Student: The site has a single tryptophan, set in a helix among tyrosines and acidic residues. Which protein is this?

Tutor: It is a DUF4375 domain-containing protein from Natranaerovirga pectinivora. Every structure here is predicted, and every outcome is computed from those structures rather than measured.

Student: The target sequence is: MDIHELYLKKFTSSETGFDYVMWAISEVEKGLNNISSFELSSLGREANYFEALELFNVLLIQGFVSIPSQKECHLYNGMKICKSILLNKENLFKKAYELFDVCIELEYDSDLMDWYWISEDIDALKYDMNTSKLDYETIEADIIEKANKFLESYKSIYPN

The starting minibinder is: SKYIERYNKLMARFTRVEALLEKARKEGNSEDVKKYIELLTFLIKIIEKNIERAKENIEEEMKQ

Folding the sequences together gives this model.
Amino acid sequence: MDIHELYLKKFTSSETGFDYVMWAISEVEKGLNNISSFELSSLGREANYFEALELFNVLLIQGFVSIPSQKECHLYNGMKICKSILLNKENLFKKAYELFDVCIELEYDSDLMDWYWISEDIDALKYDMNTSKLDYETIEADIIEKANKFLESYKSIYPN
Amino acid sequence: SKYIERYNKLMARFTRVEALLEKARKEGNSEDVKKYIELLTFLIKIIEKNIERAKENIEEEMKQ
């Protein structure tokens, strides 16, 4: 689990003890060499939440964790969704709505407004309000195009 | 009905953008004020279109 994914859950108080374990496993695999990280990574799926959080806080206080902003977490999530769109081209309308959720969370940021307009196109088709004769194939092509655009815009910031 | 569902969805969007407009006004962010006014104007048009489609659907059902 990446730190952006962990903190997205943490900002909404939805993270579990196992979320911290998965984060620690990932960081140890990347070379984090700290006794608290080894202990945290070893707690398993049934990790006690408060025990896991205590170990995580030790790592935070010691400077092994950089806390991402809410904006950084939402952009990372947006990039992850766009990578998924390009990887298998499945559930494109669902993924477009998820990217619209990112747009909403970033307060309709101008760089994300493409996802608002795409969501309106999907809704127009779904609710039989399609006055411009849109079809599924045209909207799906636009989703793929905009996913490429998003990834190119943020690739240098979030290279994973 | 699907029109009631969409109406509720559009009103939730309207309410959220309205709150963002008030925040932008208090902060003196004139670019965001302009953006949110344009978005609210567009949402009003879409809400009106949804109501008209609902009326047309009821009228068509009444002819049967």

How do they meet?

Tutor: The binder's two helices face a site that includes the target's Trp117. The binder has 64 residues, so any higher residue number belongs to the target. Each candidate mutates the best design so far and is compared with it.

Student: What happens with aspartate in place of Thr15, alanine in place of Arg16, histidine in place of Lys35 and tyrosine in place of Phe42?

Tutor: Predicted affinity rises, and all four carry forward. On helix 2, His35 keeps lysine's hydrogen bond to the Tyr108 backbone and adds packing against Ser110 and Met113, while Tyr42 meets Tyr116, Trp117 and Glu120 as phenylalanine does. On helix 1, Ala16 gives up Ile104, and position 15 has no lasting contact either way. The histidine ring may help, but its effect isn't isolated.

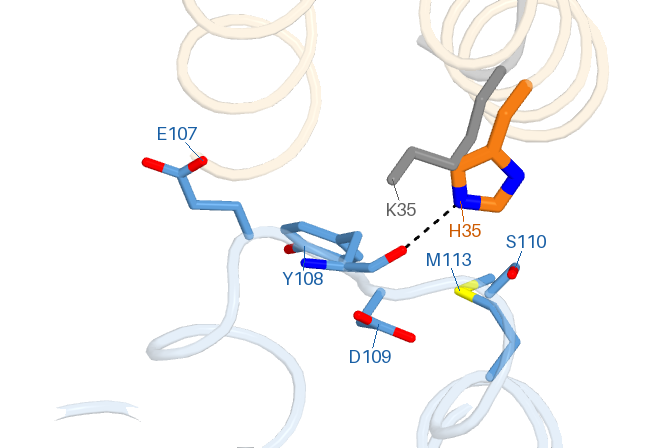
Histidine (new, orange) in place of Lys35 (old, gray), with target residues including Tyr108, Ser110 and Met113 in blue. Throughout, dashed lines are the polar contacts of just the one model drawn; the description keeps to bonds found in a majority of the models.

Student: And glutamine in place of Lys9, methionine in place of Arg13, valine in place of Leu20 and methionine in place of Tyr42?

Tutor: Predicted affinity falls sharply, with no reliable placement of the binder. The mutations remove Lys9's salt bridge to Asp123 and Arg13's to Glu120 and Asp123, shorten the side chain against Glu107 and Tyr108, and take away the ring beside Trp117. Any could contribute.

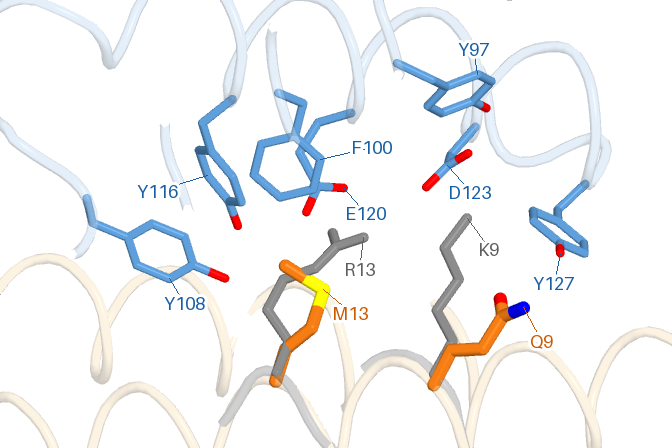
Methionine in place of Arg13 and glutamine in place of Lys9, overlaid on the earlier pose near Glu120 and Asp123.

Student: What about just phenylalanine in place of Leu10?

Tutor: It lowers predicted affinity. Leucine, on helix 1, only grazes Glu120, whereas phenylalanine rests against it. The added contact doesn't explain the loss.

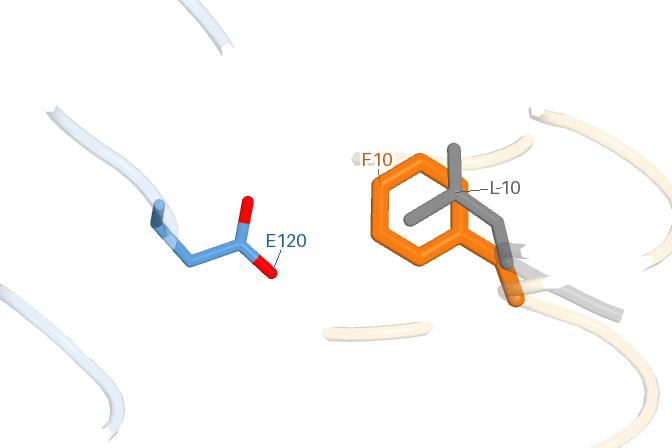
Phenylalanine in place of Leu10, beside Glu120.

Student: How about lysine in place of Arg6, phenylalanine in place of Asn8, lysine in place of His35 and serine in place of Asn57?

Tutor: There is a large fall in predicted affinity. Here Lys6 keeps Asp123 and Tyr127 but loses Glu120 and Met129, and Lys35 loses Ser110 and Met113. Positions 8 and 57 stay clear of the target. The thinner interface may be responsible, though no single mutation can be blamed.

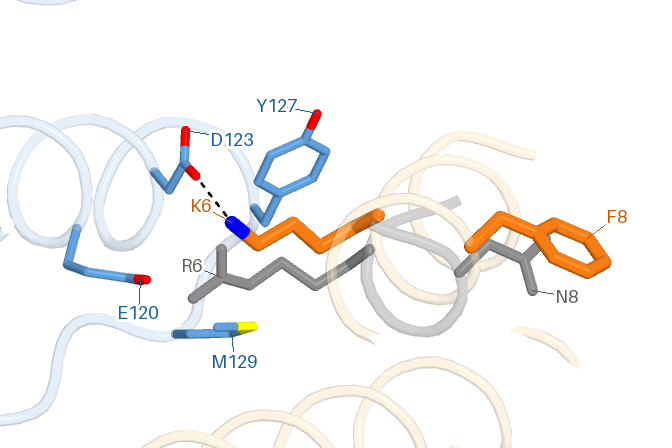
Lysine in place of Arg6 and phenylalanine in place of Asn8, with Glu120, Asp123, Tyr127 and Met129.

Student: Suppose we take tyrosine in place of Leu10, glycine in place of Arg13, alanine in place of Tyr42 and glutamine in place of Lys49?

Tutor: Predicted affinity falls steeply. Gly13 forfeits arginine's salt bridges and its packing on Phe100 and Tyr116, Ala42 retains only Trp117, and Gln49 loses a faint touch on Met129 and Thr131. Tyr10 and Lys9 gain polar contacts with Glu120, and Leu39 reaches Trp117, apparently without compensating. Glycine also tends to destabilize helices.

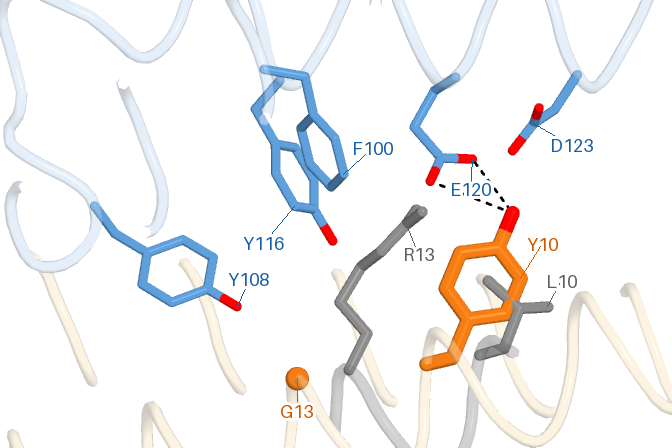
Glycine in place of Arg13 and tyrosine in place of Leu10, near Phe100, Tyr116 and Glu120.

Student: What of aspartate in place of Glu5, leucine in place of Tyr36, glutamine in place of Leu39 and tyrosine in place of Arg53?

Tutor: Predicted affinity falls a long way, and the pose becomes uncertain. In the best design so far, Glu5 lies against Tyr127, Leu39 nestles among Tyr108, Met113 and Tyr116, and Tyr36 and Arg53 hydrogen-bond to the backbones of Glu107 and Asp128, respectively. Polar glutamine may suit Leu39's hydrophobic surroundings poorly, but the effects are entangled.

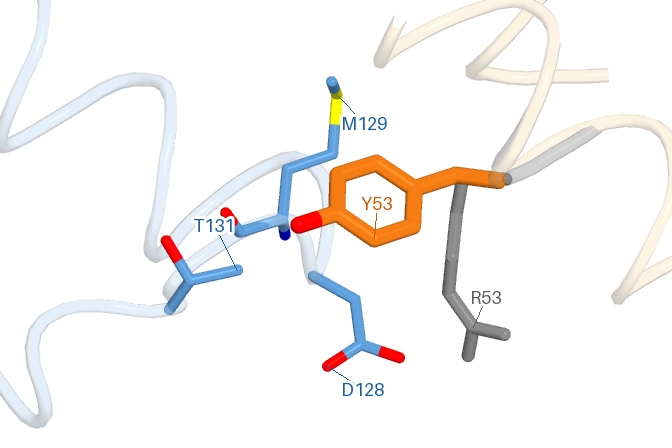
Tyrosine in place of Arg53, overlaid on the earlier pose near Asp128, Met129 and Thr131.

Student: And serine in place of Tyr36 alone?

Tutor: That is enough for a sharp fall in predicted affinity, leaving no trustworthy pose. Serine has a hydroxyl too, but is probably too short to reach the Glu107 backbone.

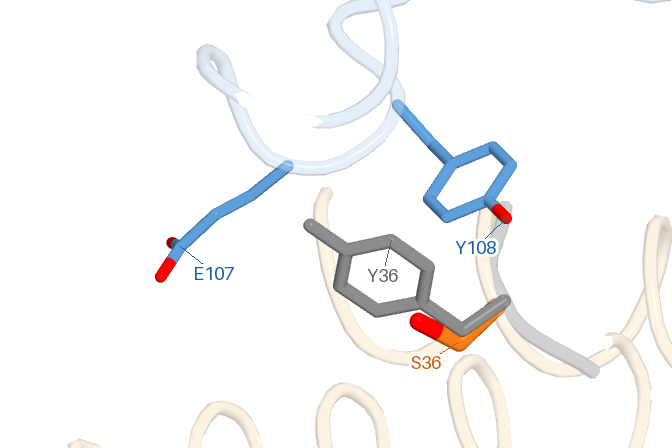
Serine in place of Tyr36, with Glu107 and Tyr108.

Student: What about leucine in place of Tyr36 alone?

Tutor: Predicted affinity again falls heavily, without a dependable pose. Leucine offers bulk, but its side chain cannot hydrogen-bond to Glu107. The position seems to need both reach and a well-placed donor.

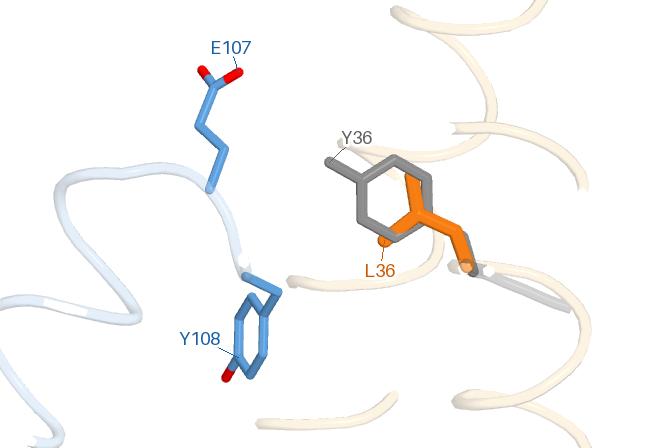
Leucine in place of Tyr36, with Glu107 and Tyr108.

Student: How does it fare with alanine in place of Lys2, aspartate in place of Glu5, valine in place of Arg13 and methionine in place of Lys23?

Tutor: Predicted affinity falls markedly, and the binder cannot be placed with confidence. Lys2 and Glu5 normally flank Tyr127, while Arg13 pairs with Glu120 and Asp123, and Lys23 with Glu107. Removing several positive charges opposite an acidic surface is a plausible cause.

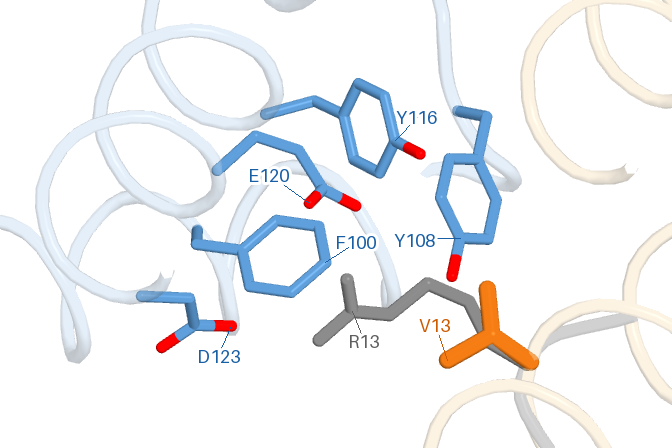
Valine in place of Arg13, overlaid on the earlier pose near Tyr116, Glu120 and Asp123.

Student: And arginine in place of Leu10?

Tutor: Predicted affinity falls, although leucine's glancing contact with Glu120 becomes a salt bridge. As with phenylalanine, the contacts leave this unexplained.

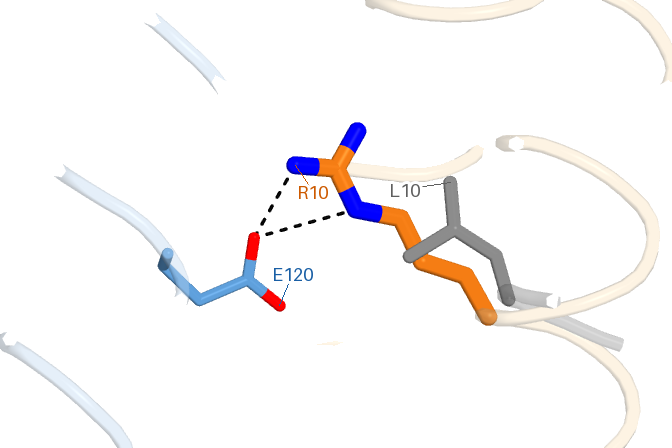
Arginine in place of Leu10, beside Glu120.

Student: What comes of asparagine in place of Arg6, lysine in place of Tyr42, tyrosine in place of Leu43 and alanine in place of Arg53?

Tutor: A steep fall in predicted affinity, with no credible pose. Gone are Arg6's charge opposite Glu120 and Asp123, the ring against Trp117, and Arg53's bond to the Asp128 backbone. Tyrosine also adds bulk where Leu43 just brushes Tyr116 and Glu120. The causes can't be separated.

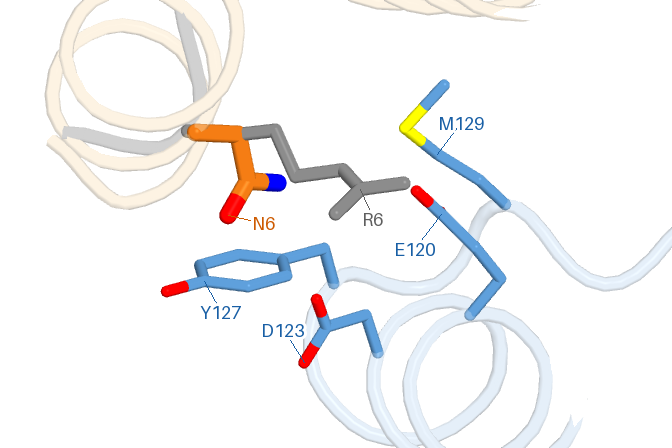
Asparagine in place of Arg6, overlaid on the earlier pose near Glu120, Asp123 and Tyr127.

Student: What about lysine in place of Arg6, arginine in place of Lys23, histidine in place of Tyr42 and asparagine in place of Lys49?

Tutor: Predicted affinity holds about level, so these aren't kept. Lys6 and Arg23 preserve the salt bridges, suggesting that either positive residue can serve. Contact with Met129 slips at positions 6 and 49. His42 touches only Trp117, but Leu43 and Ile46 take up Tyr116 and Glu120, perhaps compensating.

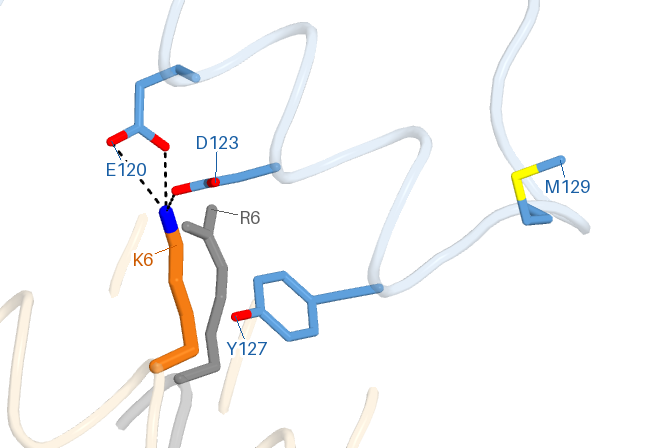
Lysine in place of Arg6, with Glu120, Asp123, Tyr127 and Met129.

Student: And glycine in place of Lys9, alanine in place of Arg13, histidine in place of Tyr36 and alanine in place of Leu43?

Tutor: Predicted affinity falls drastically, and no pose is convincing. Helix 1 loses charges facing Glu120 and Asp123, Ala43 shrinks a marginal contact, and histidine may not reach the Glu107 backbone as tyrosine does.

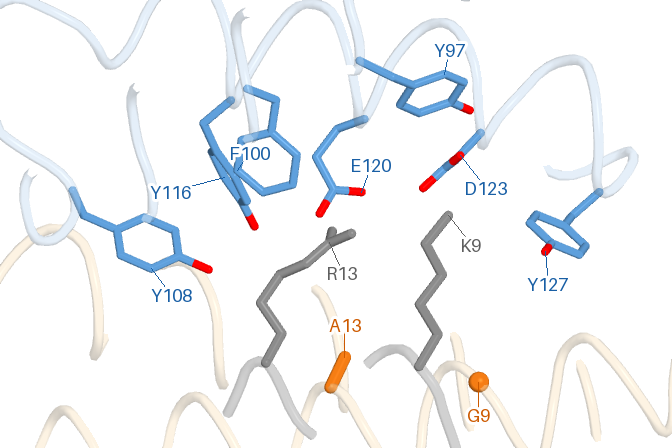
Alanine in place of Arg13 and glycine in place of Lys9, overlaid on the earlier pose near Glu120 and Asp123.

Student: How about lysine in place of Arg6, glutamine in place of Arg13, arginine in place of Tyr36 and isoleucine in place of Tyr42?

Tutor: The fall in predicted affinity is large, and the binder's position is unresolved. Arg13's salt bridges go, along with the rings facing Glu107 and Trp117. Losing Tyr36 is a suspect, since replacing it alone is so costly.

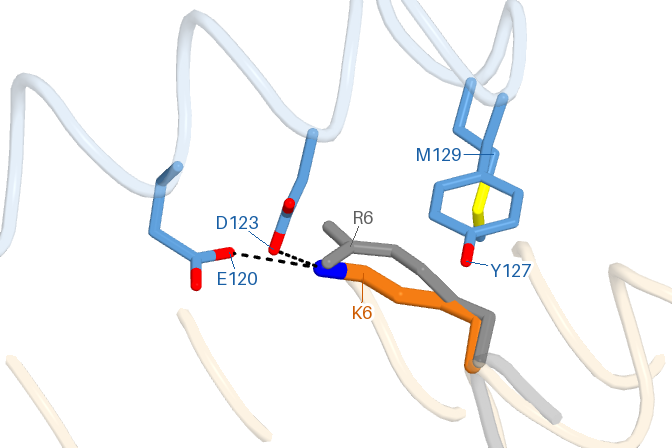
Lysine in place of Arg6, with Glu120, Asp123, Tyr127 and Met129.

Student: And glutamine in place of Arg13 alone?

Tutor: Predicted affinity rises, and this becomes the best design so far. Glutamine gives up Phe100 and the salt bridges to Glu120 and Asp123, but hydrogen-bonds to Tyr116, while Tyr42 gains a hydrogen bond to Glu120. A neutral polar side chain apparently fits better here, so the earlier falls can't simply be pinned on losing Arg13's charge.

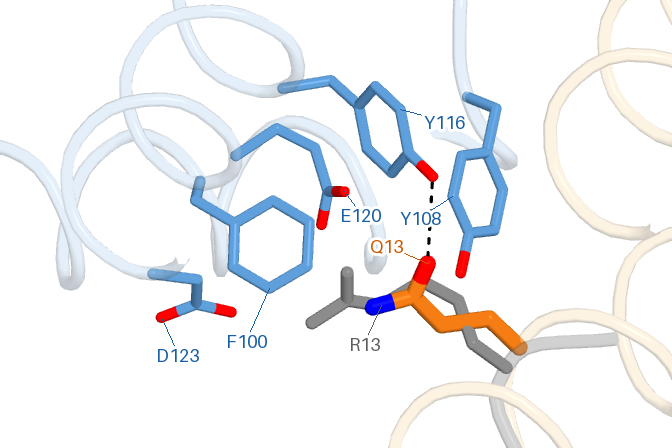
Glutamine in place of Arg13, with Phe100, Tyr116, Glu120 and Asp123.

Student: What happens with lysine in place of Arg6, leucine in place of Lys9, tyrosine in place of Val17 and arginine in place of Asn50?

Tutor: Predicted affinity falls sharply, and the binder sits differently. Lys6 trades Tyr127 for Phe100 and Ser119, Leu9 leaves Asp123 for Ile104, and Tyr17 only skims Tyr108, where valine fits closely. Arg50 moves from near Met129 to Tyr116, Trp117 and Glu120. These new contacts seem a poor exchange for the old arrangement.

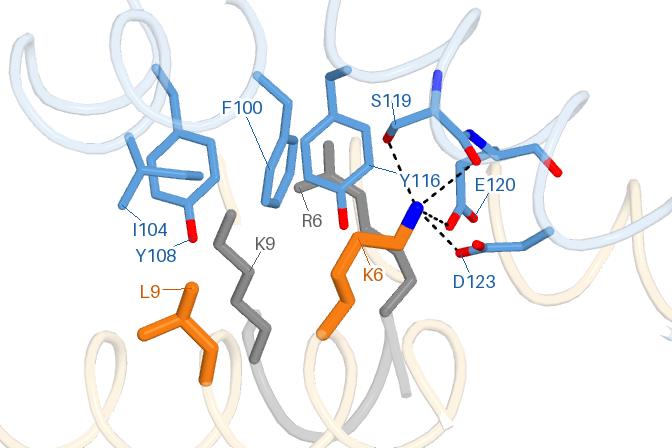
Lysine in place of Arg6 and leucine in place of Lys9, with the old binder overlaid on the new pose near Phe100, Ile104 and Asp123.

Student: And lysine in place of Arg6, methionine in place of Ile46, leucine in place of Lys49 and alanine in place of Asn50?

Tutor: Predicted affinity rises, and all four are kept. Lys6 maintains the salt bridges and adds Met129. On helix 2, Leu49 keeps Met129 but drops Thr131, Ala50 settles against Met129, and position 46 remains marginal. Lys2 and Tyr3 gain polar contacts with Asp128 as Arg53 loses its salt bridge there. Nonpolar neighbors plausibly suit the methionine, though no mutation is isolated.

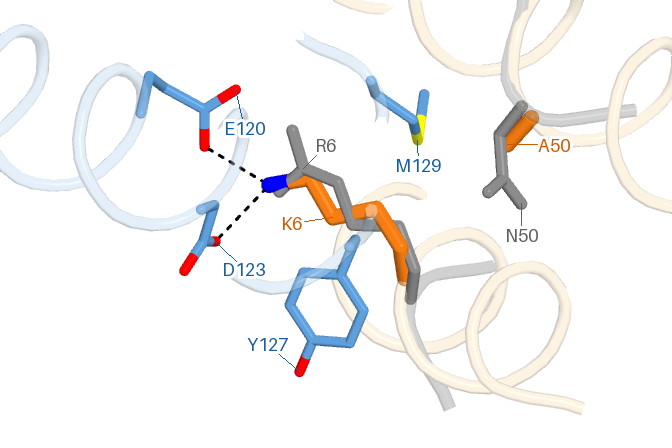
Lysine in place of Arg6 and alanine in place of Asn50, with Glu120, Asp123, Tyr127 and Met129.

Student: Which design is best overall?

Tutor: That one, with predicted affinity far above the start and a confidently modelled interface. Its sequence is: SKYIEKYNKLMAQFDAVEALLEKARKEGNSEDVKHYIELLTYLIKMIELAIERAKENIEEEMKQ

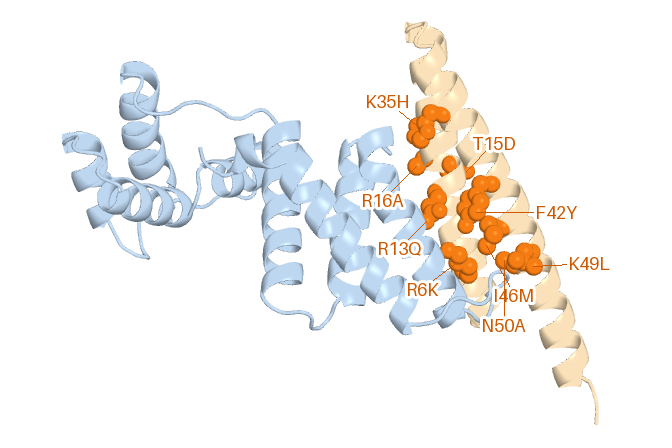
The final complex, with the target pale blue, the binder pale orange and side chains that differ from the start as orange spheres.

Student: So what does this target want from a binder?

Tutor: The clearest evidence from the predictions favors Tyr36, bonded to the Glu107 backbone, and neutral Gln13, bonded to Tyr116. With less certainty, they favor positive side chains at 6, 9 and 23 facing Glu120, Asp123 and Glu107, an aromatic ring at 42 against Trp117, and histidine at 35 by Met113. Nonpolar side chains suit 17, 20 and 39 around Tyr108, and 49 and 50 around Met129, while Lys2, Tyr3 and Arg53 hold Asp128. They argue against replacing Tyr36, enlarging Leu10, stripping several interface side chains at once, or assuming that another salt bridge must help.